# Nanobody mutations against an Algoriphagus thermonuclease family protein

The target is a thermonuclease family protein from Algoriphagus, possibly just one domain of it. The site is a mostly helical surface, edged by loops, where hydrophobic side chains lie among glutamates and lysines. Every structure and outcome here is a computed prediction, untested by experiment.

Target sequence: MKRTVLILFFFGLSFYSYSQERHGPYKISKFVDGDTFWIKGENGKAIKIRLTGVDTPEVEWKGLTSEEPFGKEASEFVKKFLKGKKVLLEYDIQRYDRFGRTLAYVYLEDSAFLNAHLLEVGLAQVATFPPNVKYVELFTEIQKKAREEGIGMWR

The starting binder is a nanobody of 118 residues: QVQLQESGGGLVQAGGSLRLSCAASGYTSSISSMGWYRQAPGKEREFVAAIFAADYTYYADSVKGRFTISRDNAKNTVYLQMNSLKPEDTAVYYCAAYSIPRTVKRYWGQGTQVTVSS

Backbone model:
Amino acid sequence: MKRTVLILFFFGLSFYSYSQERHGPYKISKFVDGDTFWIKGENGKAIKIRLTGVDTPEVEWKGLTSEEPFGKEASEFVKKFLKGKKVLLEYDIQRYDRFGRTLAYVYLEDSAFLNAHLLEVGLAQVATFPPNVKYVELFTEIQKKAREEGIGMWR
Amino acid sequence: QVQLQESGGGLVQAGGSLRLSCAASGYTSSISSMGWYRQAPGKEREFVAAIFAADYTYYADSVKGRFTISRDNAKNTVYLQMNSLKPEDTAVYYCAAYSIPRTVKRYWGQGTQVTVSS
Repeated sequence: MKRTVLILFFFGLSFYSYSQERHGPYKISKFVDGDTFWIKGENGKAIKIRLTGVDTPEVEWKGLTSEEPFGKEASEFVKKFLKGKKVLLEYDIQRYDRFGRTLAYVYLEDSAFLNAHLLEVGLAQVATFPPNVKYVELFTEIQKKAREEGIGMWR
Repeated sequence: QVQLQESGGGLVQAGGSLRLSCAASGYTSSISSMGWYRQAPGKEREFVAAIFAADYTYYADSVKGRFTISRDNAKNTVYLQMNSLKPEDTAVYYCAAYSIPRTVKRYWGQGTQVTVSS
């Protein structure tokens, strides 16, 4: 019973602490597209969130992208997913992109993982940019399943 | 662990309807999506329909417009309403559940036979 149990207990606490750095909850203030939206942060400050590790199809973007299949669908999925909900943010190593957007892994209060769900339904692709690689293995596995089953953009 | 129990299979004439049910039990809070697959004799198991977060649904082309997937979260149960059945829909229908945010795990039911006579 003894000393071995105490050692396992300490390892459990370490893994728990590592996996639980989430900030919030925050209200959604504006939707932009499938991988970008605004929250009302601390003291009411508007913060633009970009989903880390995934990329949704473009929704007709100023003649630089043609109409992409599933861009509107990804946007509507995110609107439904977040409707009436608050979000928790988890950061990777790099907090901001070159446009000043906040890079985040996004969860609902019940732990539903928006970045992962977009991949599961085939409405996003894995988009990994070092040093932000925390979930690359998980996201790759989810995308592989969606591709193999021909879900969403993978038909 | 997640356990899945299918019901509602049977024999039906072409053009008829059946409703399949799949009740989930065990650690159901980890389930990210549920769906249906089918396997006809001598063929590979194929995707039929799934329901995801935000009640997002997806259907194989062969069943679009005829089959409807739905969910009752209070009962942890997923339904497949199958209308306008064809002999080609004859198969064992399997319920599947996926658990995602930490790891990708797939759980299968034991299957329920659907037979569509001409």

Numbering runs sequentially along each chain and follows no antibody scheme. Each round makes one mutation in the binder and compares the result with the best design so far.

## Isoleucine in place of Ala54

Does isoleucine in place of Ala54, in CDR2, leave predicted binding unchanged? No, it goes up, and the mutation is kept.

Alanine lies against target Lys80 and Phe81. Isoleucine also reaches Phe77, and its backbone forms a hydrogen bond to Lys80. The gain may owe as much to that backbone placement as to the larger side chain.

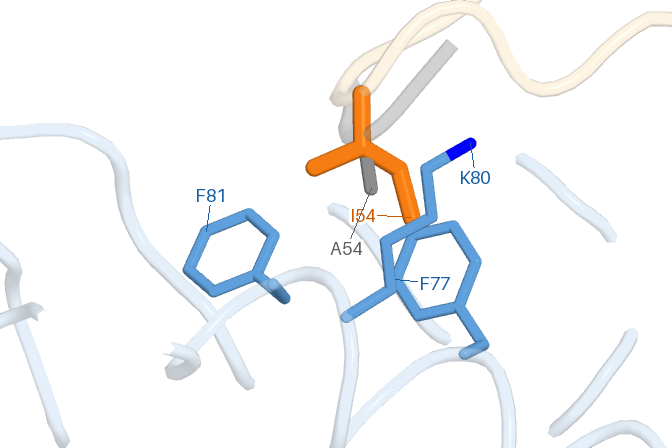
Isoleucine (orange) in place of Ala54 (gray), with target Phe77, Lys80 and Phe81 (blue). These views use one predicted model apiece and draw its polar contacts as dashes; only those that persist from model to model count as bonds in the text.

## Arginine in place of Tyr56

How does arginine in place of Tyr56, in CDR2, look for binding? Very poor: predicted binding deteriorates sharply, and tyrosine stays.

Tyrosine hydrogen-bonds to target Glu73 and rests against it, Phe77, Val121 and Leu123. The arginine variant has no reliable pose. Although arginine could pair with the glutamate, a flexible, charged chain probably covers this largely hydrophobic patch less well than a ring.

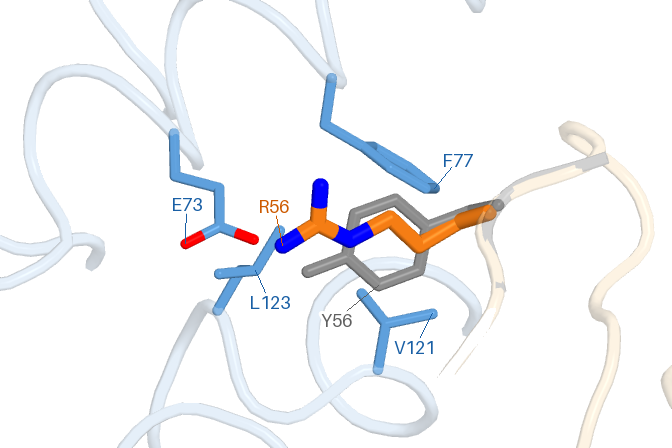
Arginine in place of Tyr56, overlaid on the earlier pose, with target Glu73, Phe77, Val121 and Leu123.

## Leucine in place of Ile100

Say we put leucine in place of Ile100, in CDR3. Gain, loss, or no real change in predicted binding? No real change, so isoleucine remains.

Both side chains contact target Glu120 and Ile142. They share size and hydrophobicity, and where the chain branches seems to matter little here.

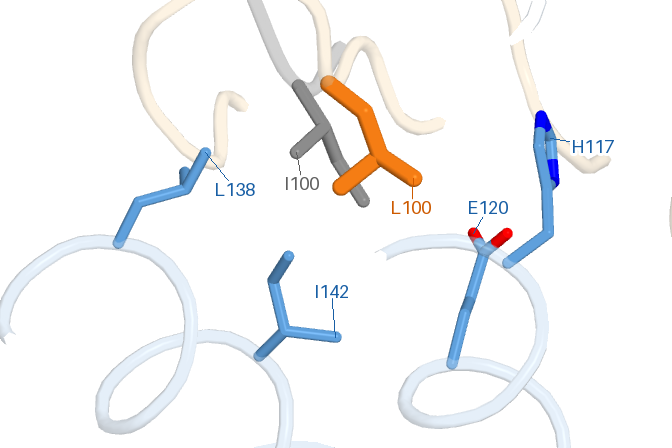
Leucine in place of Ile100, with target His117, Glu120, Leu138 and Ile142.

## Tryptophan in place of Tyr56

True or false: with tryptophan in place of Tyr56, predicted binding falls below that of the best design so far. False; it improves, and tryptophan is carried forward.

The hydrogen bond to target Glu73 goes, but the larger ring keeps all of tyrosine's packing and adds Glu76. Nearby, binder Tyr58 moves its hydrogen bond from the backbone of target Gly150 to that of Val121, and also leans on Val121. Broad aromatic coverage appears more valuable than the hydroxyl.

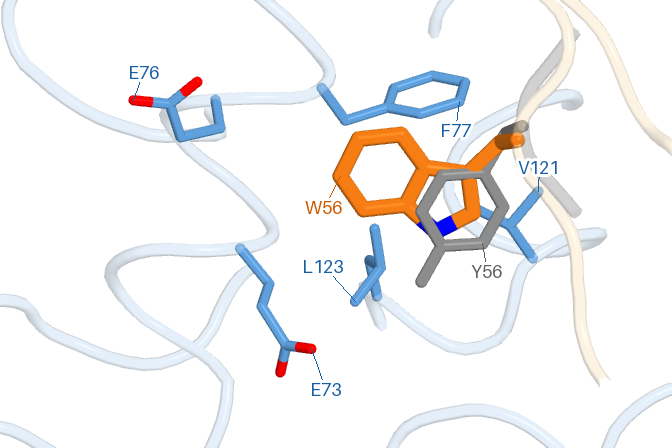
Tryptophan in place of Tyr56, with target Glu73, Glu76, Phe77, Val121 and Leu123.

## Asparagine in place of Ile100

Consider asparagine in place of Ile100. Does it raise, lower, or preserve predicted binding? It lowers it greatly, and is dropped.

Isoleucine sits against target Glu120 and Ile142, whereas the asparagine variant cannot be placed with confidence. Asparagine is close in size to the tolerated leucine, so polarity is the likely problem: an amide is costly to bury without hydrogen-bond partners.

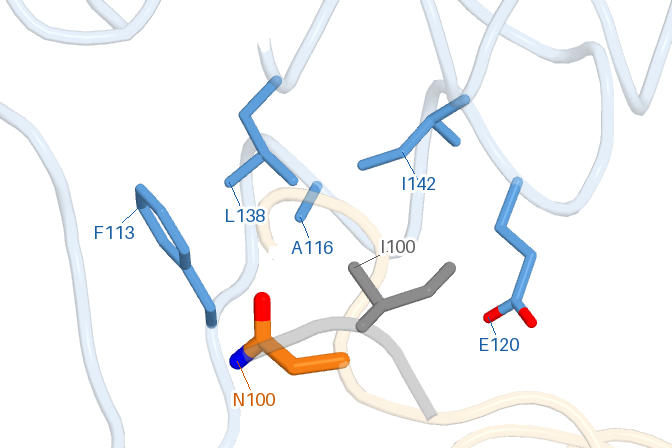
Asparagine in place of Ile100, overlaid on the earlier pose, with target Ala116, Glu120, Leu138 and Ile142.

## Leucine in place of Tyr98

Is predicted binding the same with leucine in place of Tyr98, in CDR3? No, it rises, and leucine joins the design.

Tyrosine rests on target Lys145; leucine meets Glu120 instead. Binder Ala53 also loses touch with target Phe81. A smaller side chain may fit more easily beside Glu120, but this exchange of contacts does not clearly explain the gain.

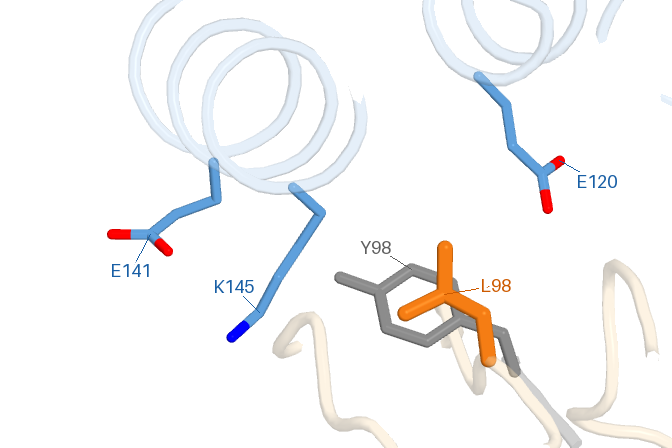
Leucine in place of Tyr98, with target Glu120, Glu141 and Lys145.

## Isoleucine in place of Ser32

What is the outlook for isoleucine in place of Ser32, in CDR1? Very poor, with far weaker binding predicted. Serine stays.

Serine donates a hydrogen bond to target Glu120, and with isoleucine no dependable pose emerges. The replacement probably crowds the carboxylate while depriving it of a partner.

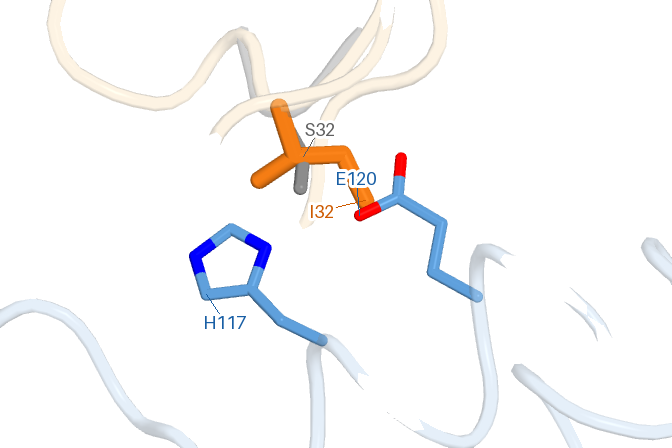
Isoleucine in place of Ser32, overlaid on the earlier pose, with target His117 and Glu120.

## Leucine in place of Pro101

Suppose we engineer leucine in place of Pro101, in CDR3. Is a gain, a loss, or no real change in binding expected? A gain, and the mutation is kept.

Proline makes no consistent contact, and leucine only grazes target Leu138. Elsewhere, binder Ile100 gains target Ala116 and binder Ala53 recovers target Phe81. The benefit may be indirect, with the loop settling better once proline no longer constrains its backbone.

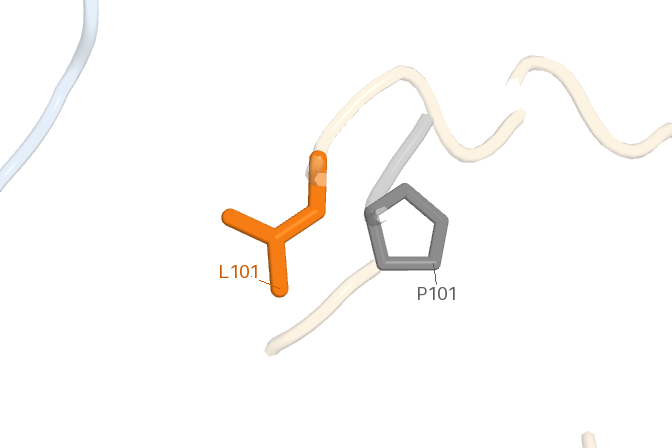
Leucine in place of Pro101, with no target residue near enough to draw.

## Alanine in place of Ile54

True or false: with alanine back in place of Ile54, the binder is predicted to hold the target less well. False; it does about as well, and isoleucine is retained.

Alanine gives up target Phe77 but still contacts Lys80 and Phe81, while binder Ile100 picks up target His117. Unlike in the starting design, alanine now makes the backbone hydrogen bond to Lys80. That may be why a mutation that helped earlier can be undone at no evident cost.

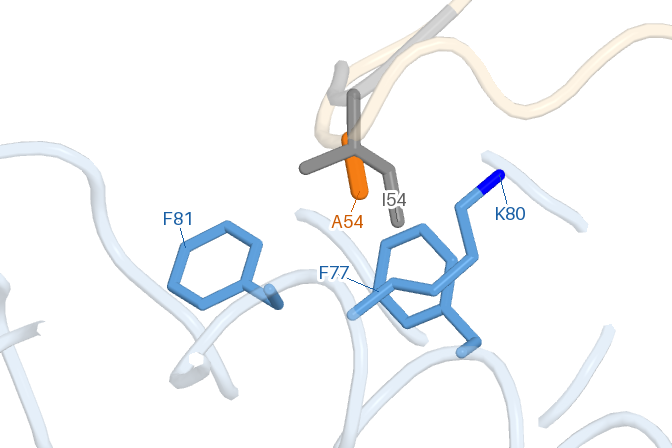
Alanine in place of Ile54, with target Phe77, Lys80 and Phe81.

## Serine in place of Ile54

Consider serine in place of Ile54. Does predicted binding rise, fall, or hold? It falls steeply, so serine is rejected.

The pose shifts, and serine touches only target Phe77, losing Phe81 and both the packing and the hydrogen bond with Lys80. Binder Ala53 leaves target Phe81 and His117, and binder Trp56 leaves target Glu76. Since alanine suffices, small size is an unlikely cause; a hydroxyl probably suits this nonpolar spot badly.

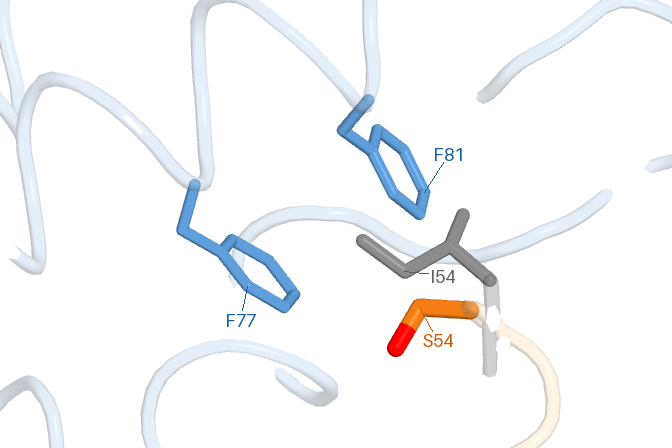
Serine in place of Ile54, with the old binder overlaid on the new pose, beside target Phe77 and Phe81.

## Glycine in place of Phe52

Does glycine in place of Phe52, in CDR2, leave modelled binding unchanged? No, it goes far down, and phenylalanine stays.

The ring spans target Glu120, Val121 and Ile151, and without it the binder finds no convincing pose. Glycine probably leaves a hollow in the interface and may also loosen the loop.

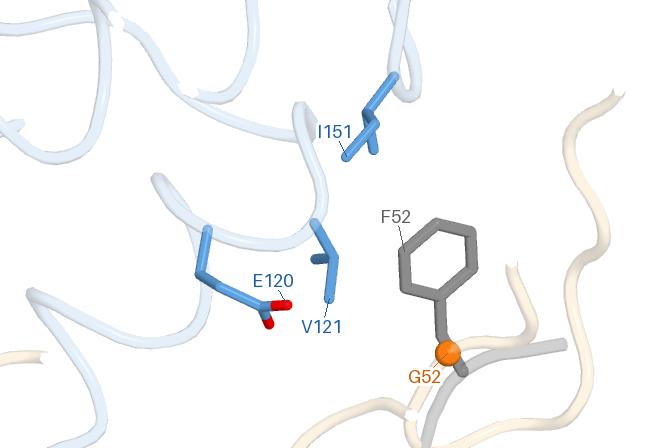
Glycine in place of Phe52, with target Glu120, Val121 and Ile151.

## Arginine in place of Tyr58

How does arginine in place of Tyr58, in CDR2, look for binding? Unremarkable: the prediction is about the same, and tyrosine remains.

Arginine keeps the hydrogen bond to the backbone of target Val121 and the contact with Gly152. It trades packing on Val121 and Ile151 for a salt bridge with Glu73. Binder Trp56 gains a hydrogen bond to target Glu73 and contact with Lys80 but leaves Leu123, while binder Phe52 leaves target Ile151. The gains and losses seem to cancel.

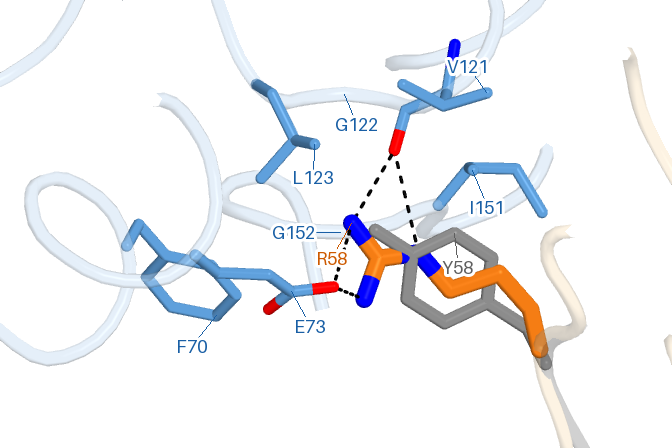
Arginine in place of Tyr58, with target Glu73, Val121, Ile151 and Gly152.

## Isoleucine in place of Phe52

Say we put isoleucine in place of Phe52. Gain, loss, or no real change in predicted binding? A large loss, and the mutation is discarded.

Isoleucine keeps target Glu120 and Val121, loses Ile151, and adds Phe77 and His117. Binder Trp56 gains target Lys80, while binder Ile100 loses target Glu120. These contacts alone do not explain so large a drop. Together with the glycine result, it suggests that the ring's size and flat shape matter.

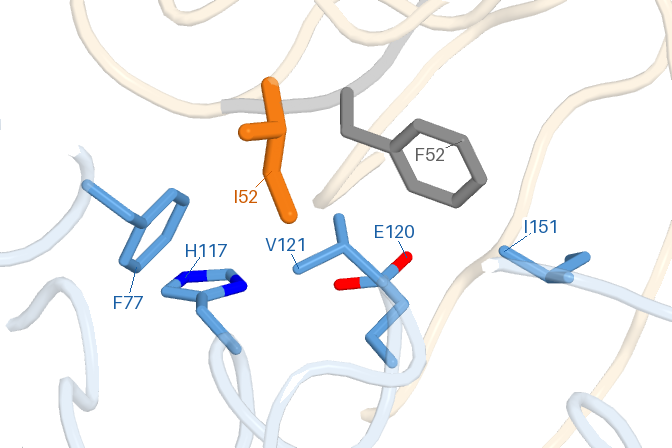
Isoleucine in place of Phe52, with target Phe77, His117, Glu120, Val121 and Ile151.

## Lysine in place of Ser32

True or false: lysine in place of Ser32 weakens predicted binding. True, and by a wide margin, so serine is kept.

Lysine might seem a natural partner for target Glu120, to which serine hydrogen-bonds, yet the variant has no trustworthy pose. With both a hydrophobic and a positive replacement faring badly, the likely explanation is that only a small side chain fits.

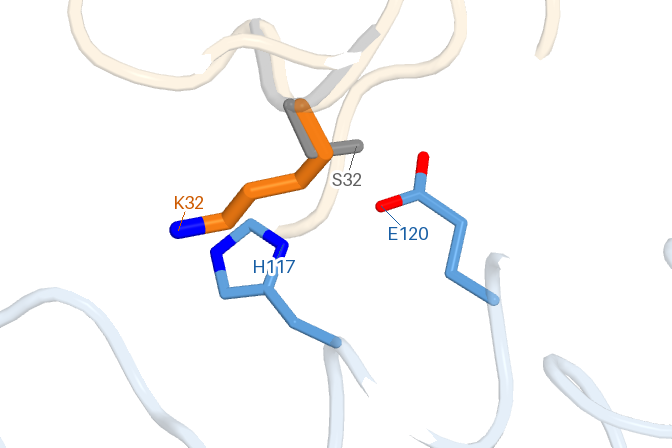
Lysine in place of Ser32, overlaid on the earlier pose, with target His117 and Glu120.

## Serine in place of Arg102

Consider serine in place of Arg102, in CDR3. Does it raise, lower, or preserve expected binding? It preserves it, and the design keeps arginine.

Either residue only brushes target Leu138. Removing both length and charge has little effect, which suggests a position facing mostly solvent.

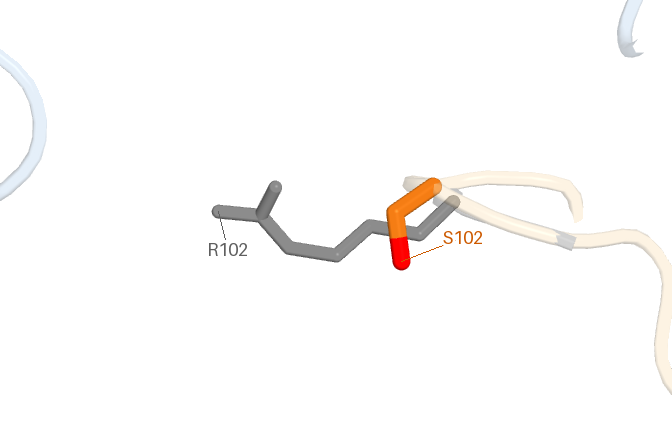
Serine in place of Arg102, with no target residue near enough to draw.

## Histidine in place of Ser33

Does histidine in place of Ser33, in CDR1, leave predicted binding unchanged? No, it goes down, and serine stays.

Serine simply hydrogen-bonds to target Glu120. Histidine does so through both side chain and backbone, presses against it, and also bonds to Glu149. However, binder Tyr37 loses its packing on target Glu149, binder Leu98 moves from target Glu120 to Lys145, and binder Ile100 loses target Ala116. The ring's extra bonds apparently do not repay the disturbance to its neighbors.

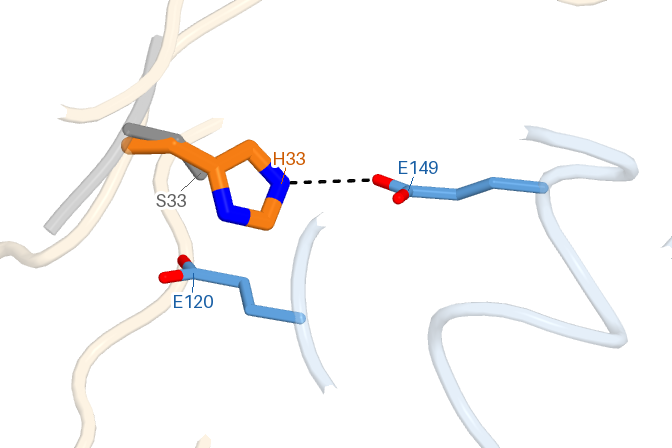
Histidine in place of Ser33, with target Glu120 and Glu149.

## Lysine in place of Arg102

How does lysine in place of Arg102 look for binding? Unremarkable, with predicted binding about level. Arginine remains.

Lysine keeps the positive charge and the same glancing contact with target Leu138. Like serine, it suggests that this side chain contributes little.

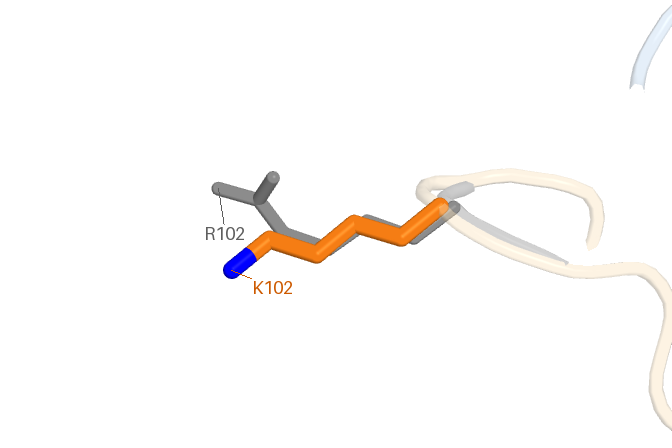
Lysine in place of Arg102, with no target residue near enough to draw.

## Leucine in place of Ile54

Suppose we put leucine in place of Ile54. Is the prediction a gain, a loss, or no real change in binding? A loss, so isoleucine stays.

Leucine still contacts target Phe77, Lys80 and Phe81, but the backbone hydrogen bond to Lys80 disappears and binder Ala53 loses target Phe81. New contacts form too: binder Trp56 hydrogen-bonds to target Glu73, and binder Ile100 meets target His117. Leucine's different branching may displace the loop, since at this position the backbone bond accompanies the better outcome in each comparison that shows a change.

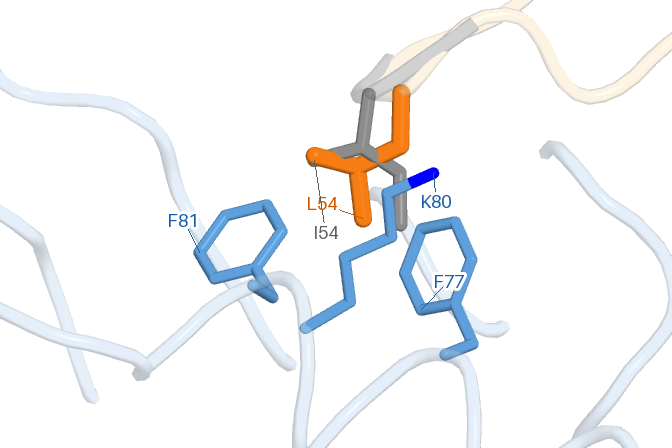
Leucine in place of Ile54, with target Phe77, Lys80 and Phe81.

## The resulting design

The best design overall carries isoleucine in place of Ala54, tryptophan in place of Tyr56, leucine in place of Tyr98 and leucine in place of Pro101. It is predicted to bind far better than the starting nanobody, with a confidently modelled interface.

Final sequence: QVQLQESGGGLVQAGGSLRLSCAASGYTSSISSMGWYRQAPGKEREFVAAIFAIDWTYYADSVKGRFTISRDNAKNTVYLQMNSLKPEDTAVYYCAALSILRTVKRYWGQGTQVTVSS

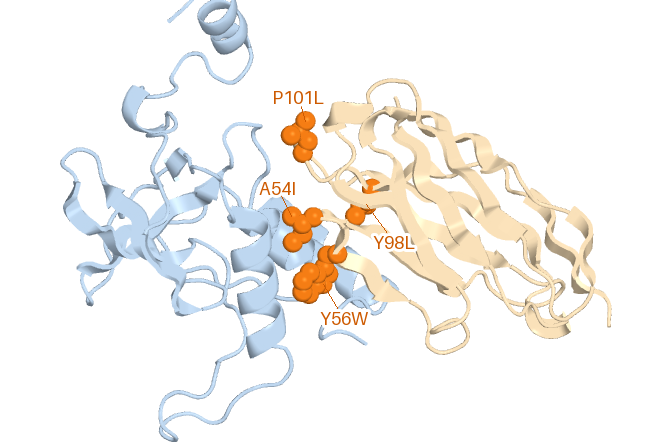
The final complex, with the target pale blue, the binder pale orange and the side chains that differ from the start as orange spheres.

## What this target wants from a binder

The predictions favor aromatic rings over the hydrophobic surface around target Val121: binder Phe52, and Trp56 reaching across to target Phe77 and Leu123. Binder position 54 suits isoleucine or alanine, with its backbone bonded to target Lys80.

Around target Glu120, they favor small hydrogen-bond donors, binder Ser32 and Ser33, alongside aliphatic packing from leucine at 98 and isoleucine or leucine at 100. Leucine is preferred to proline at 101. Binder position 58 accepts tyrosine or arginine, and 102 tolerates both replacements tried. Binder Tyr37 and Arg106 engage target Glu149, and binder Asp61 pairs with target Arg155, though their importance is untested.

The changes to avoid in the binder, by these predictions, are bulk at 32 or 33, loss of the ring at 52 or 56, serine or leucine at 54, and a polar amide at 100. Neither a nearby opposite charge nor additional contacts can be relied on to make up for a poor fit.